The target was a putative DNA-binding helix-turn-helix protein from Rhodospirillales.

Target sequence: MTRDRDPDNLKAIGARLRAARLALGLTQKDLYEPLGVKAATWNHWESGKRLPDPLVMVKLKEMHGITIDWIYAGDASSLPFSLAKAVLQAAS

Starting minibinder sequence: DRKYYKIIKFFVENFDNVLELLQSLLDKLDDEYDDSEDDDETEAAFELLQFAMDAGELSKDPAEFEKALIKNFEENEEEYEGVFDLVEALLS

Here is the predicted structure of the unmutated complex.
């Protein structure tokens, strides 16, 4: 049973979540408040201390077009071109 | 003046290194608090520090950063009241 929750993978996932938010020019509150997530929980997601809740990430996709493929797998190919470019630059 | 101006001035004066400073404060807060306790003051502290970090990331200069902090603190003054003392303690 492969676990994608090792510290390095969680940090990469958190970094891509942060990159997507910054590419949109948004604060953490701009995302966690409408998504119904506590500030402490969002901090743990972006810092890579916890795996983001997949159901919340689906809502994030619906709100802003950020795909779960980007968040969990680093695959920018499903993102709109301008957003894909911005998130790859922010993640570096 | 208002209590939070002291904290704002400190963050603005340290703008060049503010992201590292704020990350250190977030780490201290996380270490000192038990996640099993649902404490409104702790949640508000995360909200304040995460907003300040986001504003530091998104602002192009200290003046823009200061404006963002002032607006956030004014809009959330009641929620943040007990948090200002906590933040000062973390800074010491």
């Amino acid at each position: 049973m492969t676990r994608d929750r090792d510290p390095d993978n969680l940090k990469a996932i958190g970094a891509r979540l942060r990159a997507a938010r910054l590419a949109l020019g948004l604060t953490q509150k701009d995302l966690y408040e409408p998504l119904g997530v506590k500030a402490a929980t969002w901090n743990h997601w972006e810092s890579g201390k916890r795996l983001p809740d997949p159901l919340v990430m689906v809502k994030l996709k619906e709100m802003h077009g950020i795909t779960i493929d980007w968040i969990y797998a680093g695959d920018a190919s499903s993102l709109p071109f301008s957003l894909a470019k911005a998130v790859l630059q922010a993640a570096s | 003046d208002r209590k939070y101006y002291k904290i704002i001035k400190f963050f603005v004066e340290n703008f060049d290194n503010v992201l590292e400073l704020l990350q250190s404060l977030l780490d201290k807060l996380d270490d000192e608090y038990d996640d099993s306790e649902d404490d409104d003051e702790t949640e508000a502290a995360f909200e304040l520090l995460q907003f300040a970090m986001d504003a530091g990331e998104l602002s192009k200069d200290p003046a823009e950063f200061e404006k963002a902090l002032i607006k956030n603190f004014e809009e959330n003054e009641e929620e943040y009241e007990g948090v200002f003392d906590l933040v000062e303690a973390l800074l010491s």

All structures were predicted, and the effects of mutations were computed at the modelled interface rather than measured.

The first mutant, p.Asp34Pro, was computed to be favorable relative to the starting binder and became the working design. Position 34 lay in the loop between binder helices 2 and 3, where neither aspartate nor proline made lasting contact with the target. Elsewhere, binder Asp27 gained a salt bridge to target Lys49. Proline restricts the backbone, so it may have helped indirectly by steadying the loop and the adjoining helix.

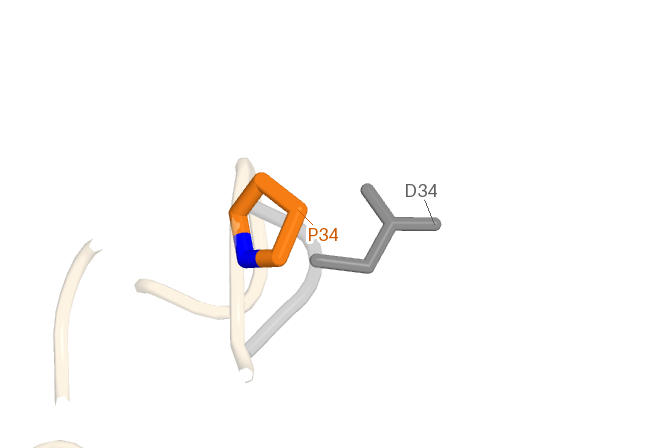
The p.Asp34Pro site, with the old side chain in gray and the new one in orange; target residues, otherwise blue, are too distant to appear. Here and below, any dashes link polar atoms that lie close in one sampled model; the description keeps to bonds found in a majority of the models.

In the same loop, p.Ser36Gly was also computed to be favorable and was carried forward. The serine had no stable target partner, whereas the glycine grazed target Ala40, and neighboring binder Glu37 came to rest against target Lys38. Glycine tolerates unusual backbone angles, which plausibly let the loop settle closer to the target.

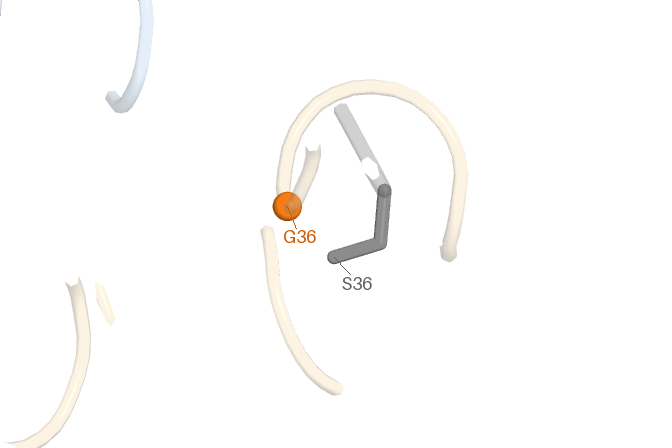
The p.Ser36Gly site, with no target residue near enough to be drawn.

For p.Glu43Asp, in binder helix 3, the computed effect was strongly unfavorable, and glutamate was retained. It had lain against target Lys38 and Ala39 and hydrogen-bonded to the backbone of Ala39 and Ala40, at the start of a target helix. The mutant could not be placed reliably on the target. Exposed backbone amides at a helix start suit a carboxylate, and aspartate, one methylene shorter, probably could not reach them.

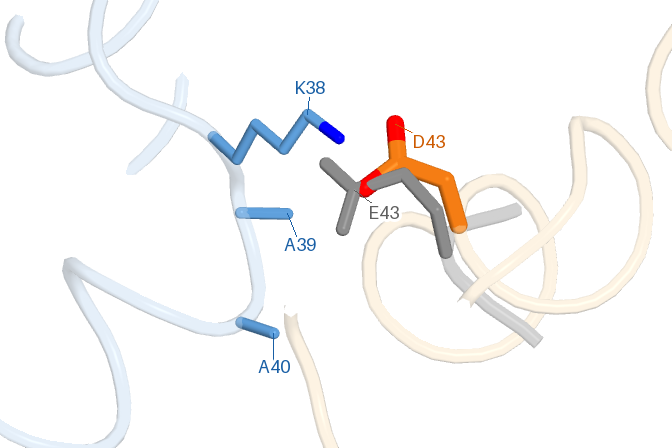
The p.Glu43Asp mutation beside target Lys38, Ala39 and Ala40.

Adding a hydroxyl to a helix 3 ring through p.Phe46Tyr was computed to be unfavorable, so the working design stood. Both rings packed against target Ala39, Ala40 and Asn43. Binder Asp30 gained a hydrogen bond to target Asn43, but binder Glu37 lost its salt bridge to target Arg50, and binder Glu47 its contact with target Ala39. Accommodating the hydroxyl may have disturbed these surrounding interactions.

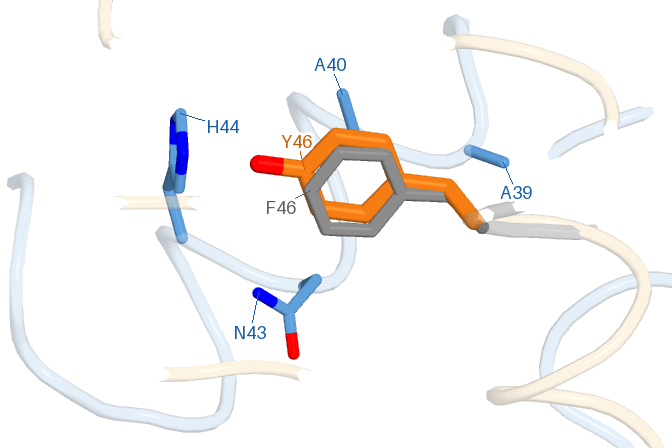
The p.Phe46Tyr mutation with target Ala39, Ala40, Asn43 and His44.

The helix 2 mutation p.Asp30Asn was computed to be unfavorable and was dropped. Aspartate had formed a hydrogen bond to target His44 and a salt bridge with target Lys49. Asparagine hydrogen-bonded to target Asn43 and His44 but merely leaned on the lysine, while binder Leu58 lost contact with target Leu22. The negative charge thus appeared more valuable here than an added neutral hydrogen bond.

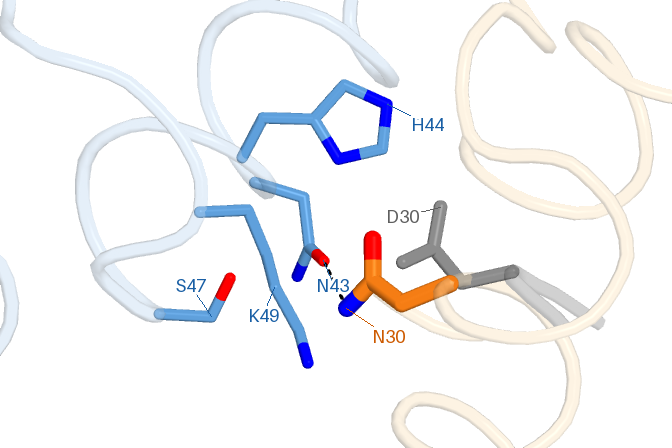
The p.Asp30Asn mutation among target Asn43, His44, Ser47 and Lys49.

A strongly unfavorable effect was computed for p.Glu47Asp + p.Phe51Tyr, and neither helix 3 mutation was kept. Binder residue 47 exchanged packing against target Ala39 for a hydrogen bond to target Tyr32, while residue 51 stayed against target Thr27. The binder shifted, gaining salt bridges from its Asp54 and Glu79 to target Arg18 and Lys29, respectively. However, binder Glu37 lost its bonds to target Thr41 and Arg50, and binder Glu43 its packing against target Lys38. The exchange seemed a poor one, although neither mutation could be singled out.

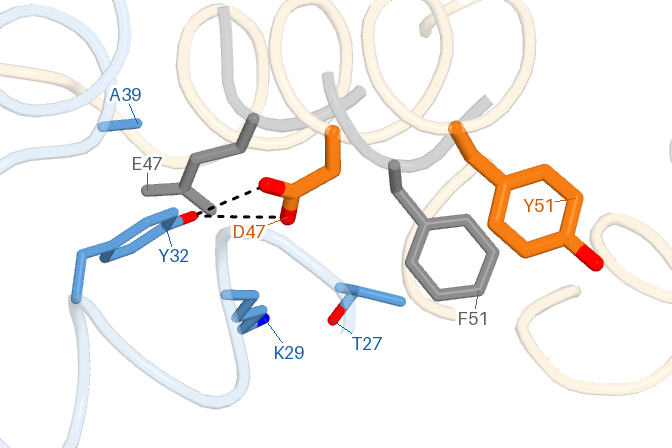
The p.Glu47Asp + p.Phe51Tyr pair with target Thr27, Lys29, Tyr32 and Ala39.

The double mutant p.Glu32Leu + p.Glu37Gly was computed to be highly unfavorable and was discarded. Binder Glu32, in helix 2, had made no persistent target contact, but Glu37 in the loop had touched target Lys38 and Ala40, hydrogen-bonded to Thr41 and paired with Arg50. No dependable binding arrangement emerged for the mutant. Removal of the Glu37 side chain was the likelier cause, though it was not tested alone.

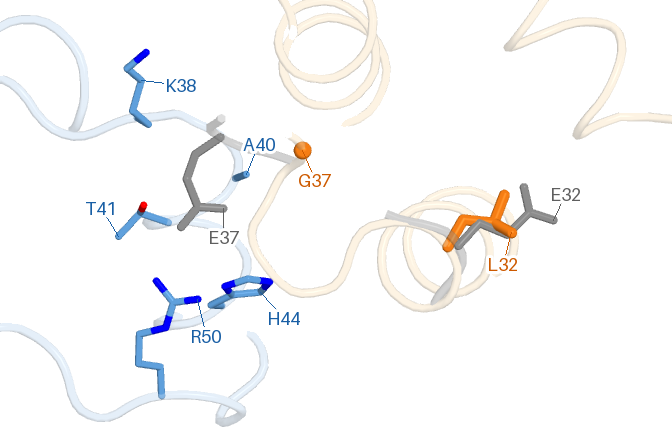
The p.Glu32Leu + p.Glu37Gly mutant superimposed on the earlier design's pose, with target Lys38, Ala40, Thr41, His44 and Arg50.

In binder helix 5, p.Ala89Lys was computed to be essentially neutral and was not adopted. Neither side chain steadily engaged the target, consistent with a position outside the interface.

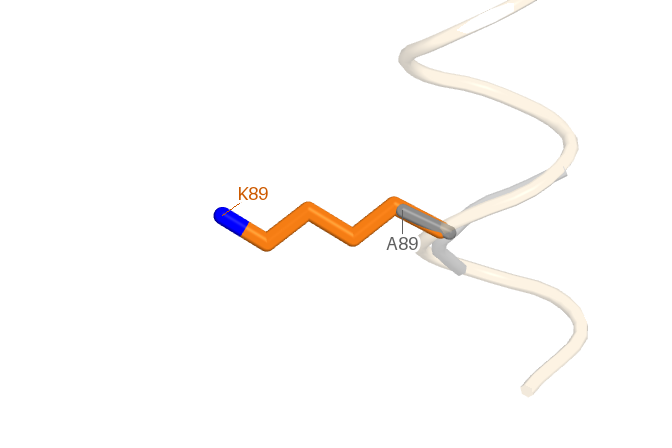
The p.Ala89Lys site, with no target residue within drawing distance.

Together, p.Tyr33Asn + p.Met53Gln were computed to be favorable, and both entered the working design. Binder loop residue 33 lacked a regular target partner before and after. In helix 3, Met53 had only brushed target Arg18, whereas glutamine hydrogen-bonded to target Gln28. Packing was lost between binder Glu37 and target Lys38, and between binder Leu58 and target Leu22 and Gly25. The new amide interaction may have outweighed these losses, but a contribution from position 33 could not be excluded.

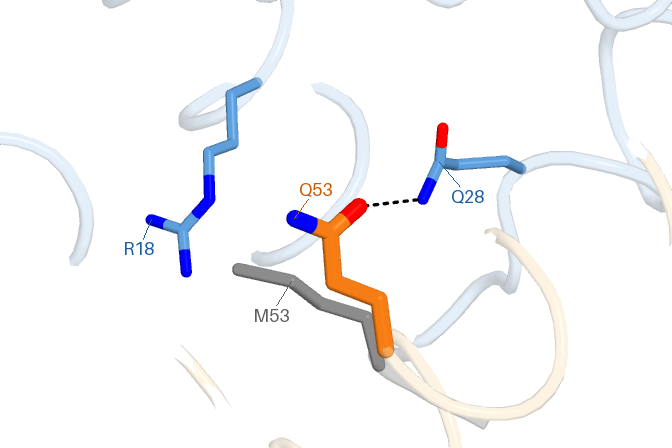
The p.Met53Gln mutation with target Arg18 and Gln28.

Against this working design, p.Phe46Ile + p.Gln50Tyr was computed to be strongly unfavorable and was rejected. Binder Phe46 had covered target Ala39, Ala40 and Asn43, while Gln50, a turn further along helix 3, had hydrogen-bonded to target Gln28 and the Ala39 backbone. The mutant's placement was too uncertain to assign contacts. Losing the ring at 46, replacing the amide at 50 with a bulky ring, or both could have been responsible.

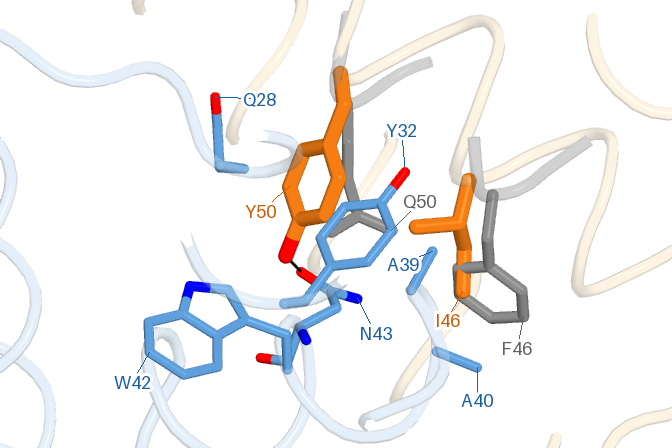
The p.Phe46Ile + p.Gln50Tyr pair with target Gln28, Tyr32, Ala39, Ala40, Trp42 and Asn43.

On its own, p.Phe46Ile was also computed to be strongly unfavorable, and phenylalanine stayed. Isoleucine still met target Ala39 and Ala40 but no longer reached Asn43. Binder Glu43 lost its packing against target Lys38 and Ala39 and its bond to the Ala40 backbone, although binder Asn76 gained a hydrogen bond to target Lys29. The shorter, branched side chain apparently could not replace a flat ring that also helped to seat Glu43.

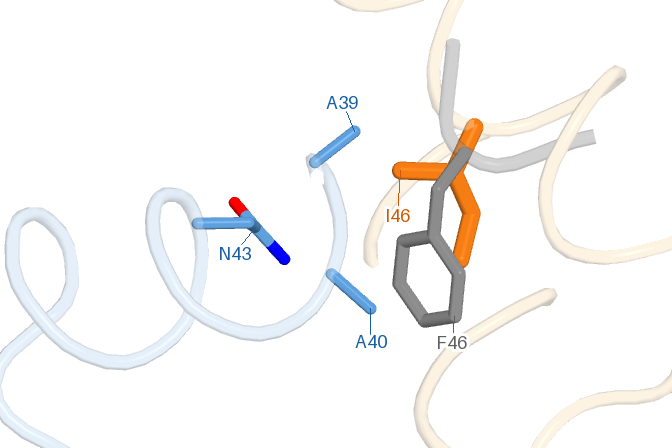
The p.Phe46Ile mutation facing target Ala39, Ala40 and Asn43.

Combining p.Glu43Asp + p.Phe46Tyr gave an unfavorable computed effect, leaving the working design unchanged. Binder Asp43 maintained none of the glutamate's contacts, while Tyr46 preserved the ring packing and hydrogen-bonded to target His44. Binder Asp30 lost its own bond to that histidine and gained a salt bridge to target Arg50. Hydrogen bonds also formed from binder Gln23 to target Asn43 and from the binder Asp27 backbone to target Lys49. These gains may explain why the penalty was milder than for p.Glu43Asp alone, although the working design had changed in between.

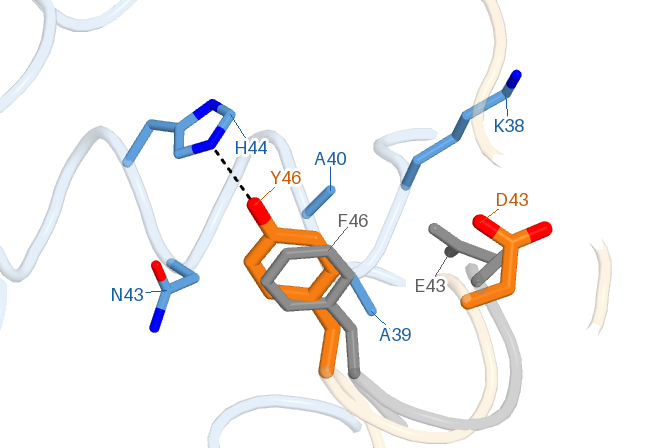
The p.Glu43Asp + p.Phe46Tyr pair with target Lys38, Ala39, Ala40, Asn43 and His44.

Enlarging the ring with p.Phe46Trp was computed to be highly unfavorable, and the mutation was set aside. Tryptophan contacted the same target residues as phenylalanine, but the binder moved. Despite new hydrogen bonds to target Lys38, Asn43 and His44, binder Asp30 lost its salt bridge to target Lys49, and binder Glu43 lost its hold on target Lys38 and the Ala39 backbone. The indole was probably too large to fit without displacing these polar partners.

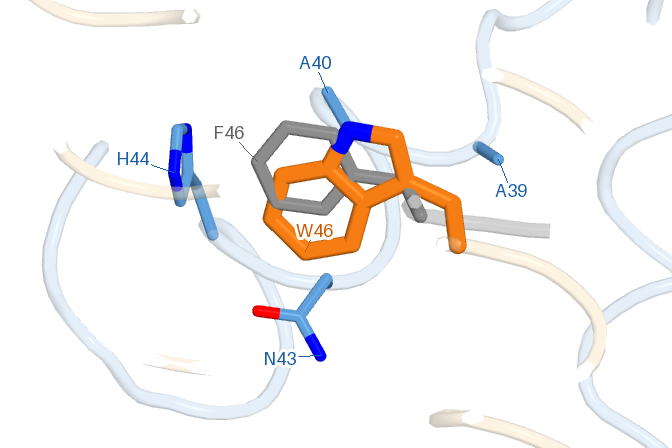
The p.Phe46Trp mutation beside target Ala39, Ala40, Asn43 and His44.

The computed effect of p.Asp27Gln, in helix 2, was about neutral, and aspartate remained. Its salt bridge with target Lys49 gave way to a glancing contact. That bridge seemed dispensable, perhaps because binder Asp30 already paired with the same lysine.

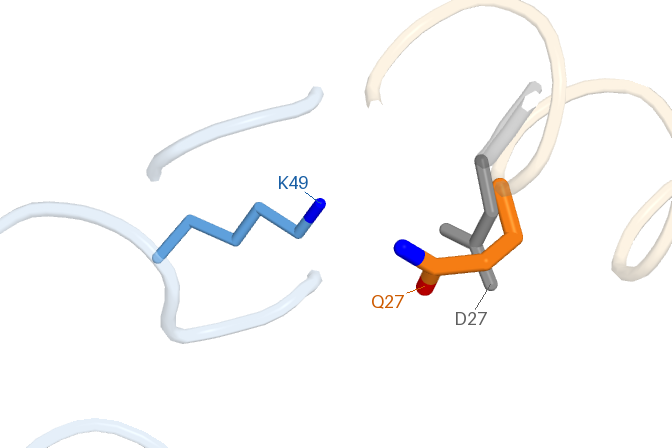
The p.Asp27Gln mutation next to target Lys49.

At the adjacent position, p.Leu26Asn was computed to be strongly unfavorable and was not retained. Leucine had rested against target Asn43, whereas asparagine hydrogen-bonded to it, and the bond from binder Gln53 to target Gln28 disappeared. Nonpolar packing appeared to suit this site better, possibly because the new hydrogen bond did not repay the cost of removing water from an amide.

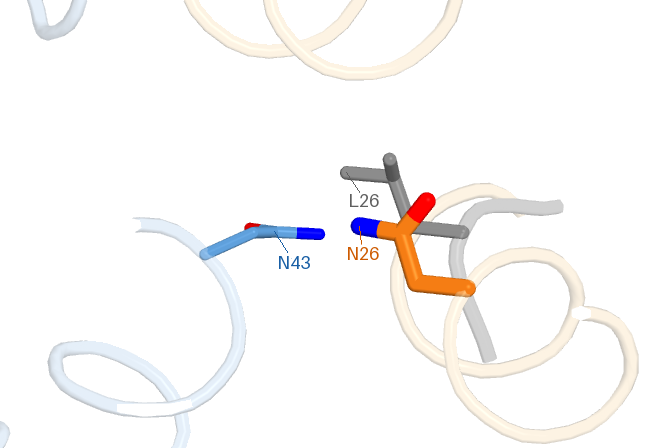
The p.Leu26Asn mutation next to target Asn43.

With p.Phe46Leu, the computed outcome was highly unfavorable, and the working design was kept. Phenylalanine had spanned target Ala39, Ala40 and Asn43, but the leucine mutant had no trustworthy position on the target. As with isoleucine, hydrophobicity without the ring's shape seemed insufficient.

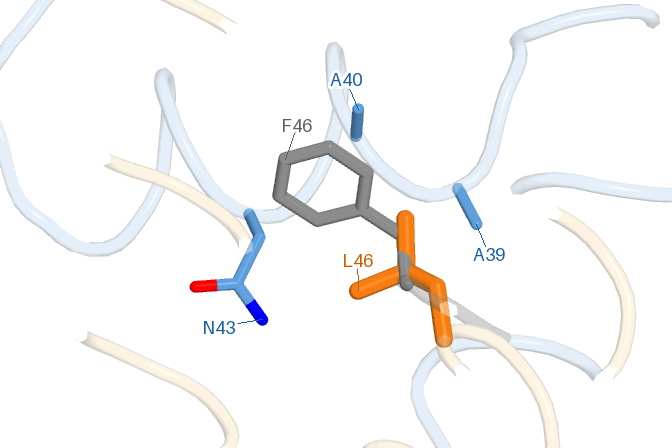
The p.Phe46Leu mutation with target Ala39, Ala40 and Asn43.

The helix 3 mutation p.Phe51Ser was computed to be favorable and joined the working design. Although binder Phe51 had earlier touched target Thr27, by this stage it had no consistent target contact, and serine made none either. The contacts did not explain the improvement.

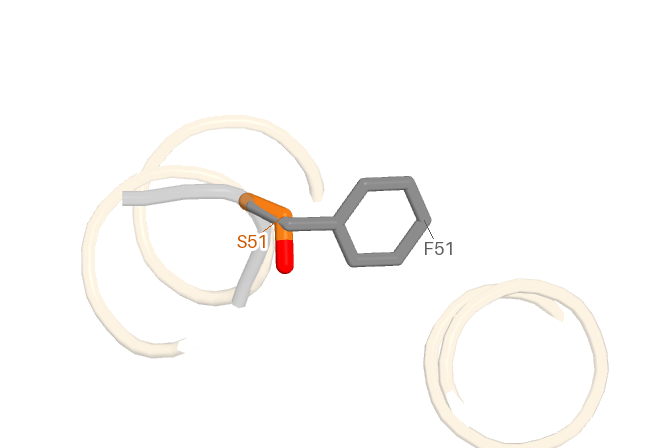
The p.Phe51Ser site, with no target residue close enough to be shown.

The pair p.Phe46Tyr + p.Glu57Ile was computed to be strongly unfavorable and was discarded. Binder Tyr46 preserved the ring packing, and Ile57, also in helix 3, still touched target Leu22, but the glutamate's salt bridges to target Arg18 and Arg21 were gone. Binder Asp30 gained contacts with target Asn43 and Lys49, while hydrogen bonds were lost from binder Glu37 to target Thr41 and from the binder Gln50 backbone to target Gln28. Tyrosine alone had cost less in an earlier working design, suggesting that the lost charge added to the penalty.

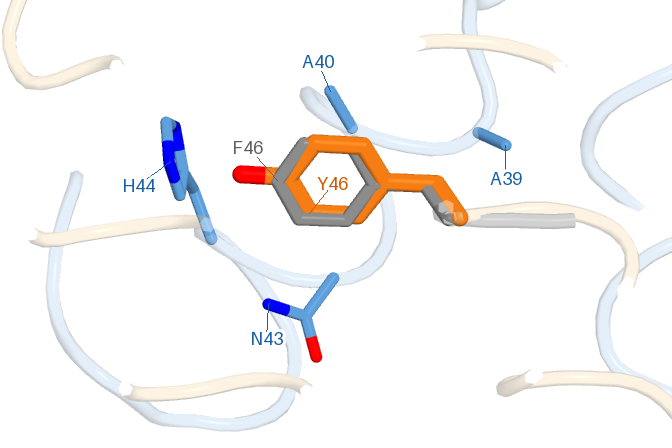
The p.Phe46Tyr mutation of this pair, with target Ala39, Ala40, Asn43 and His44.

The best design overall carried p.Tyr33Asn + p.Asp34Pro + p.Ser36Gly + p.Phe51Ser + p.Met53Gln. It was computed to be far more favorable than the start, and its interface was predicted with confidence.

Final binder sequence: DRKYYKIIKFFVENFDNVLELLQSLLDKLDDENPDGEDDDETEAAFELLQSAQDAGELSKDPAEFEKALIKNFEENEEEYEGVFDLVEALLS

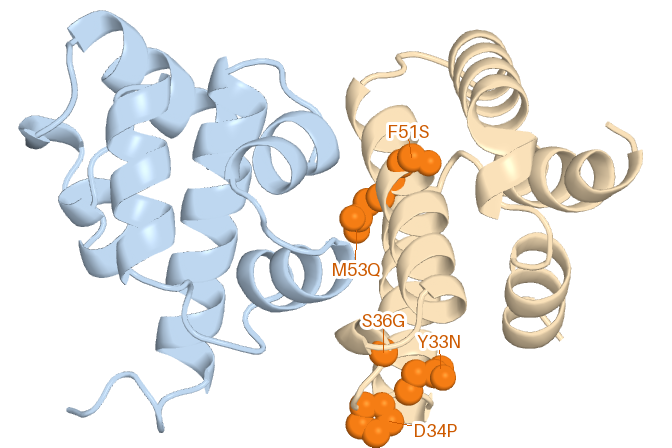
The whole final complex, with the target in pale blue, the binder in pale orange and side chains differing from the start as orange spheres.

Taken together, the predictions favored a binder that surrounded a small packing patch with acidic and amide side chains. The patch comprised binder Phe46, against target Ala39, Ala40 and Asn43, and binder Leu26, against Asn43. Binder Glu43 appeared to need its full length to reach the backbone of target Ala39 and Ala40. Acidic residues were also favored at binder position 30, opposite target His44 and Lys49, and, on the weaker evidence of double mutants, at 57, opposite target Arg18 and Arg21, and at 37, beside target Thr41. Binder Gln50, Gln53 and Asp54 hydrogen-bonded to target Gln28, with Asp54 also bridging to target Arg21, although none of these was mutated alone.

The predicted gains came mostly from the margins of the interface, including proline at 34 and glycine at 36 in the binder loop and serine at 51. The predictions argued against aliphatic residues or larger aromatic side chains at binder position 46, a shorter acid at 43, and asparagine at 26 or 30, even where the replacement offered a new hydrogen bond.